Scientist: The target is UPF0235 protein AJ81_00340, from Thermotogaceae.

Target sequence: MARVRIKVNPGARHESIEVMGDGTIKVGVTAPAVEGKANDAVCELLAKRLSLRKSDVKIVAGKTSKLKQMELPLSLEEIYRRLNRPPESRVVK

Starting nanobody, numbered sequentially: QLQLVESGGGLVQAGGSMRLSCAASGTISIFAMGWHRQAPGKQRELVAKILFTITYFDDSVKGRFTISRDNTKNTVYLQMNSLKVEDTAVYYCAALVSQFDSRYYWGQGTQVTVSS

Backbone model:
Amino acid sequence: MARVRIKVNPGARHESIEVMGDGTIKVGVTAPAVEGKANDAVCELLAKRLSLRKSDVKIVAGKTSKLKQMELPLSLEEIYRRLNRPPESRVVK
Amino acid sequence: QLQLVESGGGLVQAGGSMRLSCAASGTISIFAMGWHRQAPGKQRELVAKILFTITYFDDSVKGRFTISRDNTKNTVYLQMNSLKVEDTAVYYCAALVSQFDSRYYWGQGTQVTVSS
């Protein structure tokens, strides 16, 4: 299990994932900033991007904040490696 | 508890190349490693850093410098090509152990001098 910092941009025009210079994973979702909806969209988007099940992606801090911490069943190295891959290399299982 | 030891500095002619190394002692997992430099009378500035496989460079060195990391040795390398007199500085290795601790560990520095 590894813990990462996420910054959520709800209500975005497009879905996006960007790794900032300090390692923060900036996640844009089209879901509005309405209780739980943006959080669910973030978990789904990251699970797809990281080739994980949605149940494996857990917000462990900052559930009501745009700045969150998440736990993932991957090493930090593997998380950032998968985030750095081209979109076509992601395989849905 | 983490110690960083830089090596590879020295004197080089403009247009030349130099490779810096920084070895981290200990068994602690390291989130990010990088290089900063400080010229006389100036503030220390970021040159390059690597978060696992993701790299970041100051605009003044893009295309001339590369950074790599050997995780098996906890070592980071800075390959400096097409060196300019303006690159003359003390180069410091830096390491961030955790994203959530924000405490940097610093080496003692290595002098790089680029002569015209």

Colleague: Every structure here, and every gain, loss or lack of change, is computed rather than measured.

Scientist: What does the first trial, Y56M in the binder's CDR2, do?

Colleague: Predicted binding is about the same, so the starting design remains our template, the best so far. Binder Tyr56 hydrogen-bonds to the backbone of target Val19 and Met20 and rests against Met20 and Gly21. Methionine keeps only the Gly21 contact, which suggests those hydrogen bonds are dispensable.

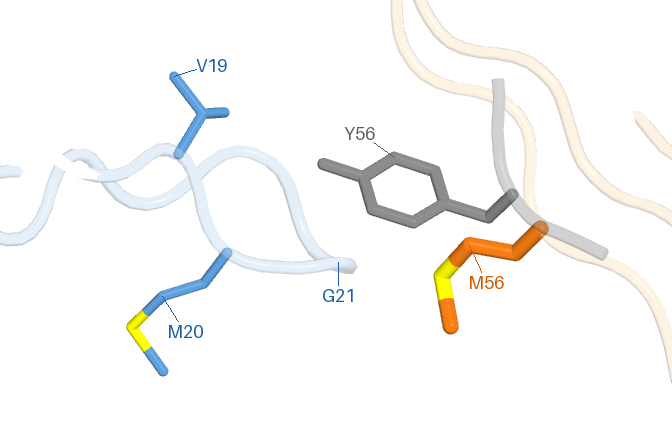
Y56M beside target Val19, Met20 and Gly21, with the old side chain gray, the new one orange and target residues blue. Each close-up shows one of several predicted models, with close polar atoms joined by dashes; the discussion ignores those that don't recur across predictions.

Scientist: And F52E, in the same loop?

Colleague: Predicted affinity falls sharply. Binder Phe52 lies against Leu76, Glu77 and Tyr80 on a target helix. The variant has no reliable pose, but glutamate probably sacrifices nonpolar packing while bringing a negative charge near target Glu77.

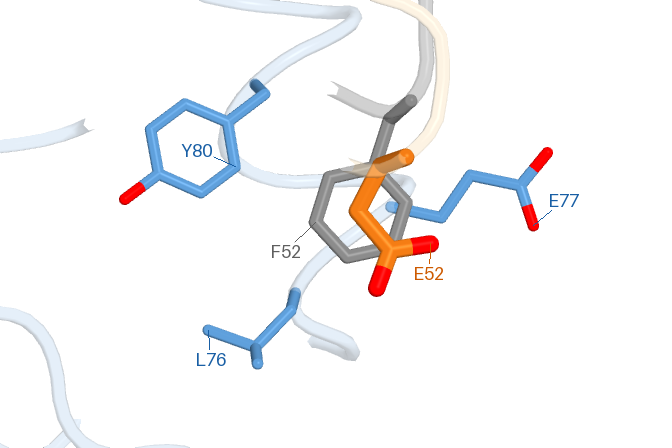
F52E with target Leu76, Glu77 and Tyr80.

Scientist: What about L51I, next door?

Colleague: It is predicted to bind better and becomes the template. Binder Leu51 touched target Gly23, whereas Ile51 meets target Tyr80. Isoleucine branches closer to the backbone, which may fit the same nonpolar bulk more snugly against that ring.

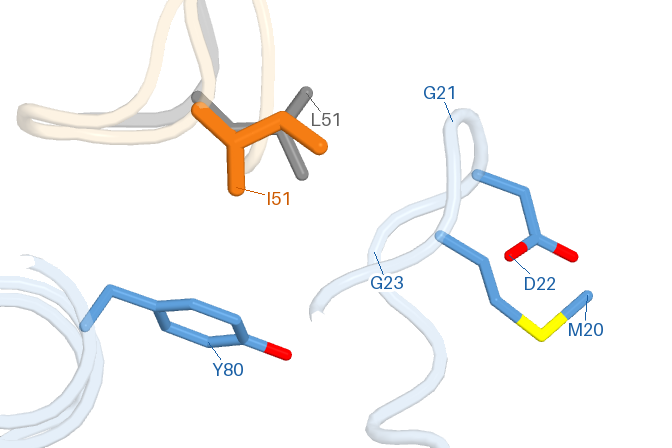
L51I with target Gly23, Tyr80 and nearby residues.

Scientist: How does F52K/Y56F/F100W fare, spanning CDR2 and CDR3?

Colleague: It ranks far worse than the template, and the pose shifts. Binder Lys52 retains target Glu77 but loses Leu76 and Tyr80, while binder Phe56 gives up the tyrosine's hydrogen bonds and settles against target Val19, Tyr80 and Asn84. Binder Trp100 keeps the partners Phe100 had. Lost helix packing at 52 is a plausible cause, though the mutations aren't separated here.

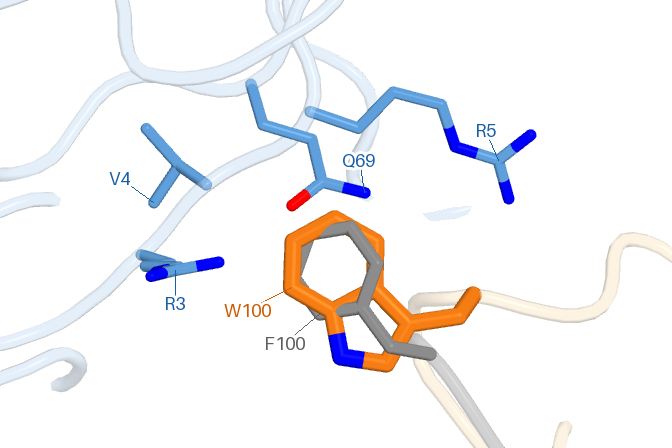
F100W with target Arg3, Val4, Arg5 and Gln69.

Scientist: What happens with A32D in CDR1?

Colleague: By the model, it is far less likely to bind. Binder Ala32 has no consistent target contact, and the variant can't be placed with confidence, so contacts don't explain this. Aspartate might disturb the loop or be repelled by target Asp22.

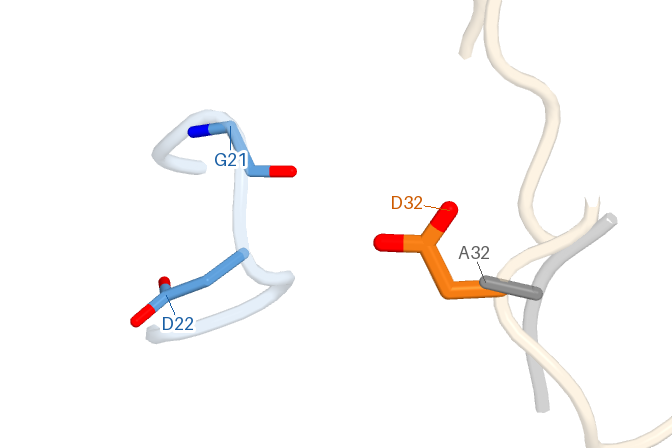
A32D laid onto the template's pose, with target Gly21 and Asp22.

Scientist: And I54K, back in CDR2?

Colleague: Predicted binding is weaker. Binder Ile54 touches Val19 on a target strand, along with Tyr80 and Asn84. Lysine keeps only Val19, although the binder's framework Asn71 gains packing against target Glu77. A branched, nonpolar side chain seems to bridge this largely hydrophobic patch better than a flexible, charged one.

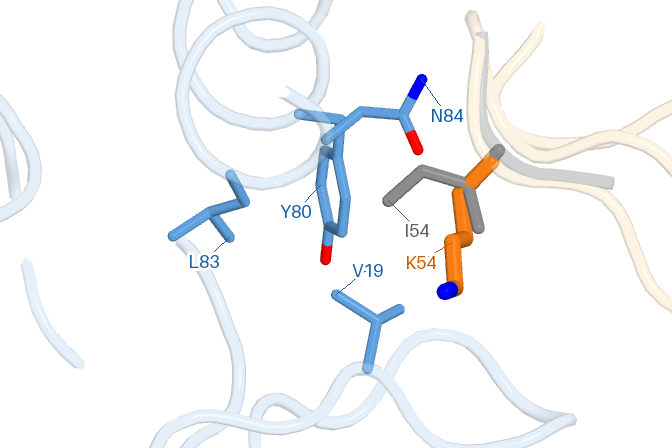
I54K with target Val19, Tyr80, Leu83 and Asn84.

Scientist: What does F100Y do in CDR3?

Colleague: It is predicted to bind far worse. Binder Phe100 lies across target Arg3, Val4, Arg5 and Gln69, and no dependable pose emerges with tyrosine. The only addition is a hydroxyl, which may crowd the site or be buried without a hydrogen-bond partner.

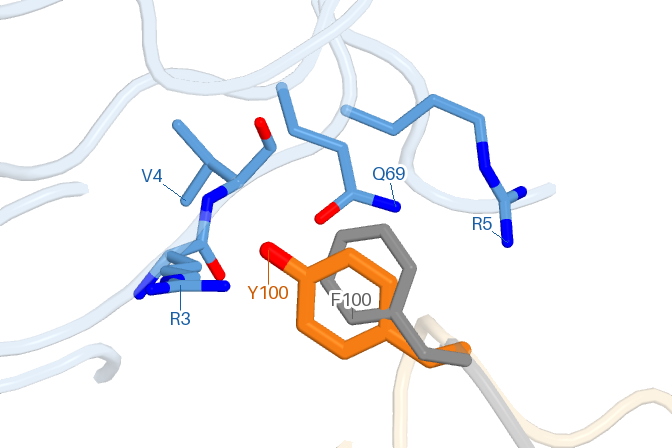
F100Y with target Arg3, Val4, Arg5 and Gln69.

Scientist: How about T53E in CDR2?

Colleague: The ranking is essentially unchanged, so threonine stays. The backbone of binder Thr53 hydrogen-bonds to target Asn84. Glutamate instead forms a salt bridge with target Arg81, while binder Asn71 loses its hydrogen bond to target Glu77. These changes may cancel, and salt bridges exposed to water often add little.

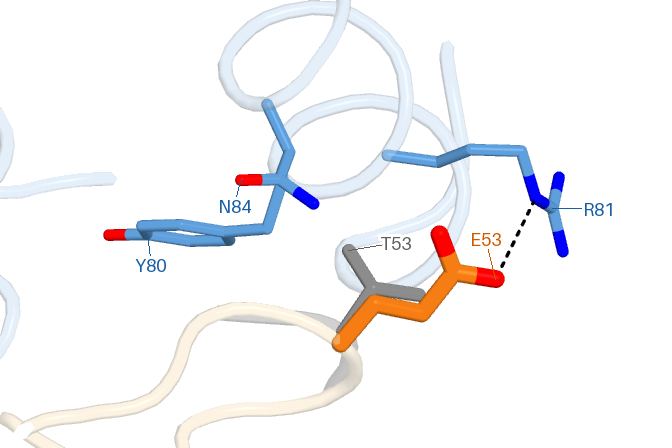
T53E with target Tyr80, Arg81 and Asn84.

Scientist: What comes of F52Y/Y56F/Q99L?

Colleague: Predicted affinity holds about level, and the template stands. Binder Tyr52 keeps the helix contacts, and Phe56 lies along target Val19 to Gly21 without hydrogen bonds. In CDR3, Leu99 trades glutamine's bonds to the backbone of target Arg5, Asp22 and Gly23 for packing against Val4 and Gly23, while its own backbone still bonds to Arg5. Nonpolar contact may be making up for lost polar contact.

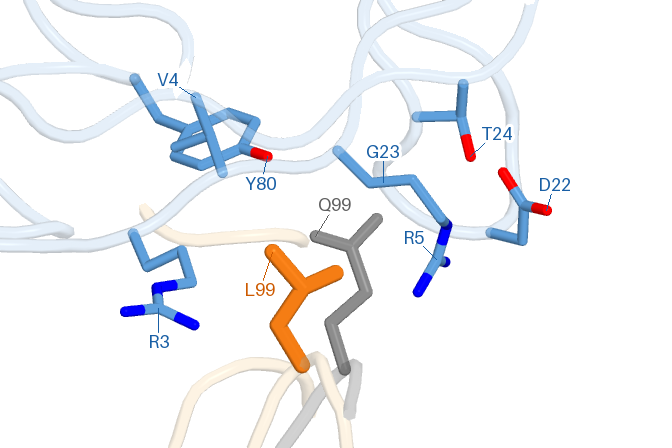
Q99L with target Val4, Arg5, Asp22 and Gly23.

Scientist: And I51V/Y56D/F100V?

Colleague: That combination ranks worse. Binder Val51 only grazes target Tyr80, and binder Asp56 keeps just target Gly21. Binder Val100 still meets target Arg3, Val4 and Gln69, but has a backbone hydrogen bond to Arg5 in place of packing. Binder Lys49 also loses its bond to target Gly21. All three side chains shrink, so a looser fit is plausible, with no single mutation to blame.

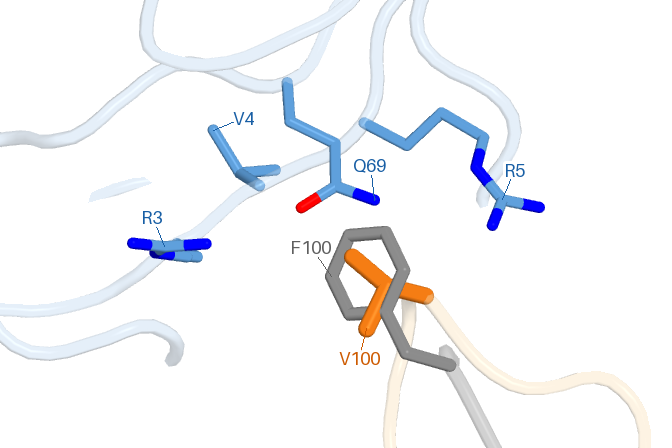
F100V with target Arg3, Val4, Arg5 and Gln69.

Scientist: What about F31H/T53H/I54F, across CDR1 and CDR2?

Colleague: Predicted binding is much weaker, with no trustworthy pose. In the template, binder Phe31 touches target Gly23 and Tyr80, binder Ile54 shares Tyr80, and binder Thr53 bonds to target Asn84. A more polar ring at 31 and bulkier ones at 53 and 54 could disrupt this cluster, but their separate effects are unknown.

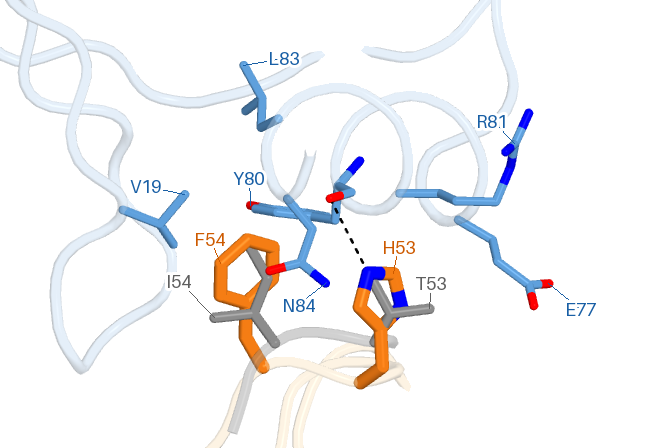
I54F and T53H with target Val19, Tyr80, Arg81 and Asn84.

Scientist: How does Q99E do?

Colleague: Predicted affinity drops steeply, and the binder's placement becomes uncertain. Binder Gln99 hydrogen-bonds to the backbone of target Arg5, Asp22 and Gly23. Since leucine was tolerated in combination, losing those bonds seems an incomplete explanation. A negative charge near backbone carbonyls and target Asp22 is the likelier problem.

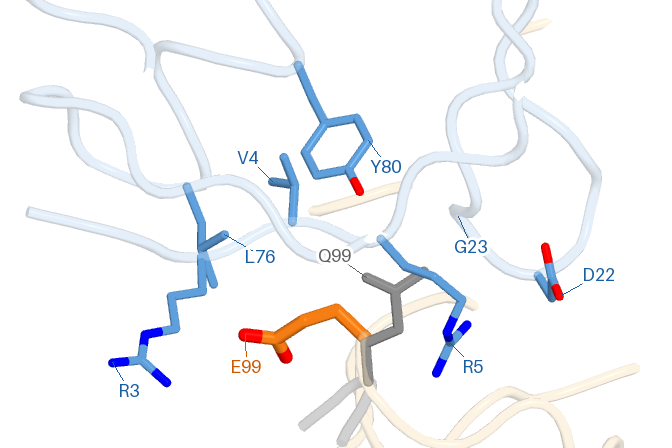
Q99E with target Val4, Arg5, Asp22 and Gly23.

Scientist: And F100W on its own?

Colleague: It ranks about even with the template and isn't adopted. Tryptophan covers target Arg3, Val4, Arg5 and Gln69 as phenylalanine did. Binder Thr53 gains a hydrogen bond to target Asn84, while binder Gln99 loses one to the backbone of target Arg5. A larger ring apparently fits, so tyrosine's difficulty probably lies in where its hydroxyl points.

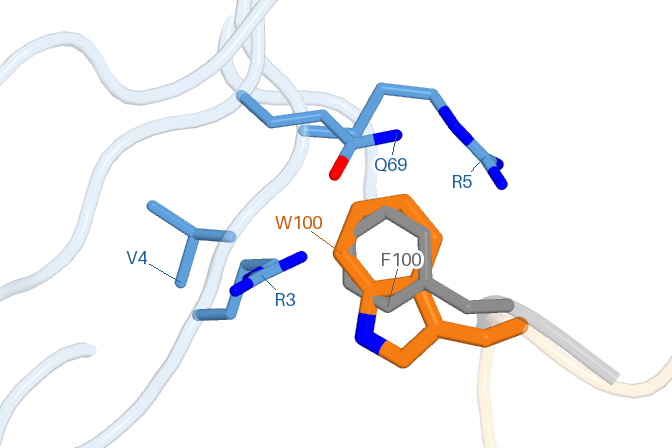
F100W with target Arg3, Val4, Arg5 and Gln69.

Scientist: What happens with I51Q/I54D/Y56F, all in CDR2?

Colleague: The model makes it much less likely to bind and finds no convincing pose. Both binder isoleucines lay against target Tyr80, and polar replacements would probably suit that surface poorly. Y56F appeared in a neutral combination, which points toward the other two mutations without isolating either.

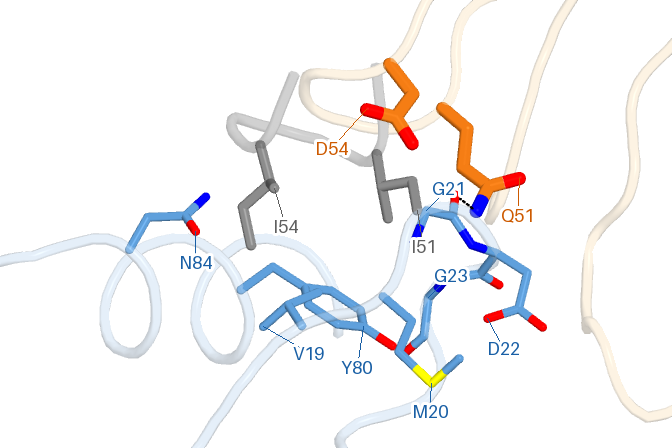
I51Q and I54D with target Val19, Gly23, Tyr80 and Asn84.

Scientist: And F52Y/I54V/Q99L?

Colleague: It ranks far worse, and its contacts can't be read reliably. F52Y and Q99L were tolerated alongside Y56F, so suspicion falls on I54V. Valine may be too short to span target Val19, Tyr80 and Asn84 as isoleucine does, though the combination itself could be responsible.

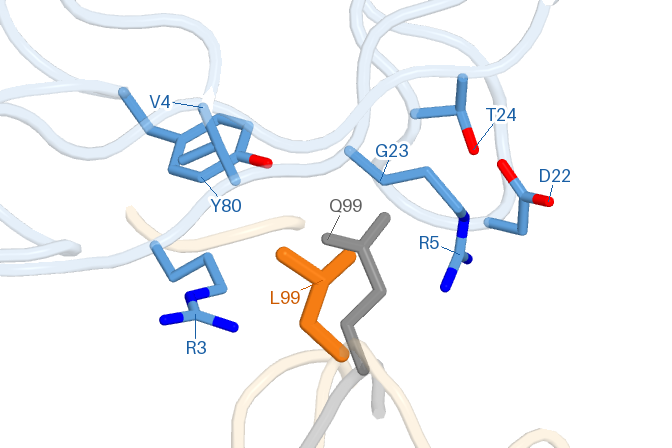
Q99L with target Val4, Arg5, Gly23 and Tyr80.

Scientist: What does L96R/Q99L/F100W do, all within CDR3?

Colleague: Predicted affinity rises, and this becomes the template. Binder Leu96 had no lasting contact, but Arg96 hydrogen-bonds to the backbone of target Asp22, despite sitting near the like charge of target Arg5. Binder Leu99 exchanges glutamine's side-chain bonds for packing against target Val4, Gly23 and Leu76. Binder Trp100 keeps the ring contacts and adds a hydrogen bond to the backbone of target Arg3. Q99L and F100W each appeared in neutral trials, so the gain may come from arginine or from the mutations working together.

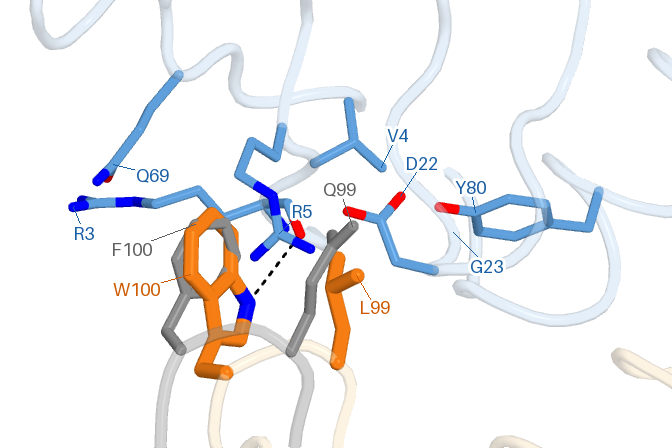
Q99L and F100W with target Arg3, Val4, Arg5, Gly23 and Gln69.

Scientist: How does F31N/K49T/Y56I fare, in CDR1 and CDR2?

Colleague: It is predicted to bind far worse than the new template, and in a different pose. Binder residue 31 leaves target Gly23 and Tyr80 to hydrogen-bond with Glu18 and the Val19 backbone. Binder Thr49 lacks lysine's bond to target Gly21 and only brushes Asn84, while binder Ile56 moves to target Tyr80 and Arg81. Together, the replaced residues probably helped orient the binder.

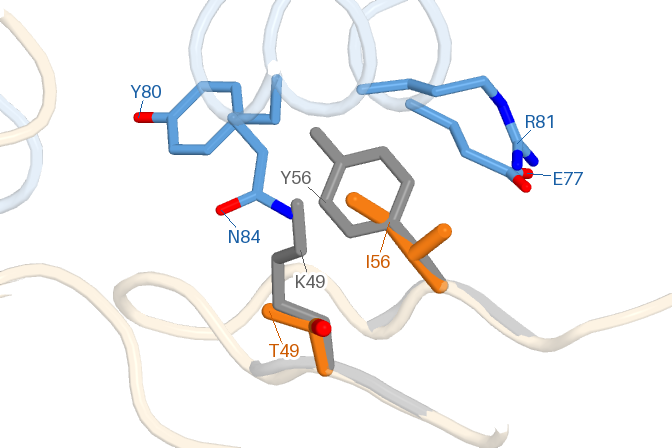
Y56I and K49T, with the old binder laid onto the new pose, beside target Glu77, Tyr80, Arg81 and Asn84.

Scientist: Which design is best overall?

Colleague: The one carrying L51I/L96R/Q99L/F100W. It ranks far better than the start, and confidence in its predicted interface is moderate.

Final sequence: QLQLVESGGGLVQAGGSMRLSCAASGTISIFAMGWHRQAPGKQRELVAKIIFTITYFDDSVKGRFTISRDNTKNTVYLQMNSLKVEDTAVYYCAARVSLWDSRYYWGQGTQVTVSS

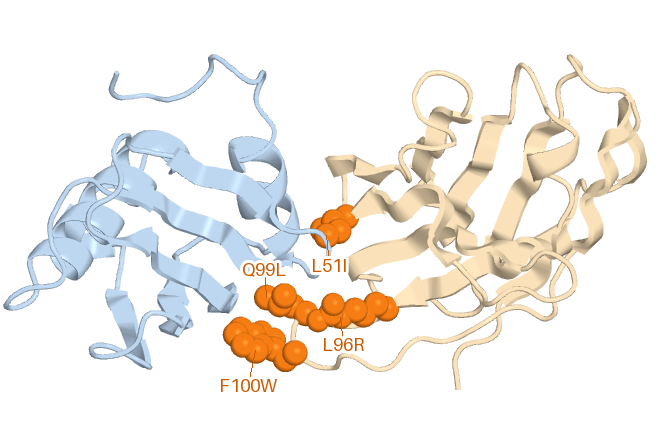
The final complex, with the target pale blue, the binder pale orange and side chains that differ from the start as orange spheres.

Scientist: So what does this target want from a binder?

Colleague: The predictions favor nonpolar coverage of two patches. Around target Tyr80, the binder uses Phe31, an aromatic ring at 52, and isoleucines at 51 and 54. Along the target strand from Arg3 to Arg5, they favor phenylalanine or tryptophan at binder position 100, with Trp100 best alongside Leu99 and Arg96. Between the patches, binder Lys49, Tyr56 and Arg96 hydrogen-bond to target backbone, although position 56 also accepts methionine, and nearby 53 accepts glutamate.

The predictions argue against the acidic replacements tried at binder positions 32, 52 and 99, lysine at 54 and tyrosine at 100. Combinations that shrink the side chains around target Tyr80, or make them polar, are also expected to weaken binding.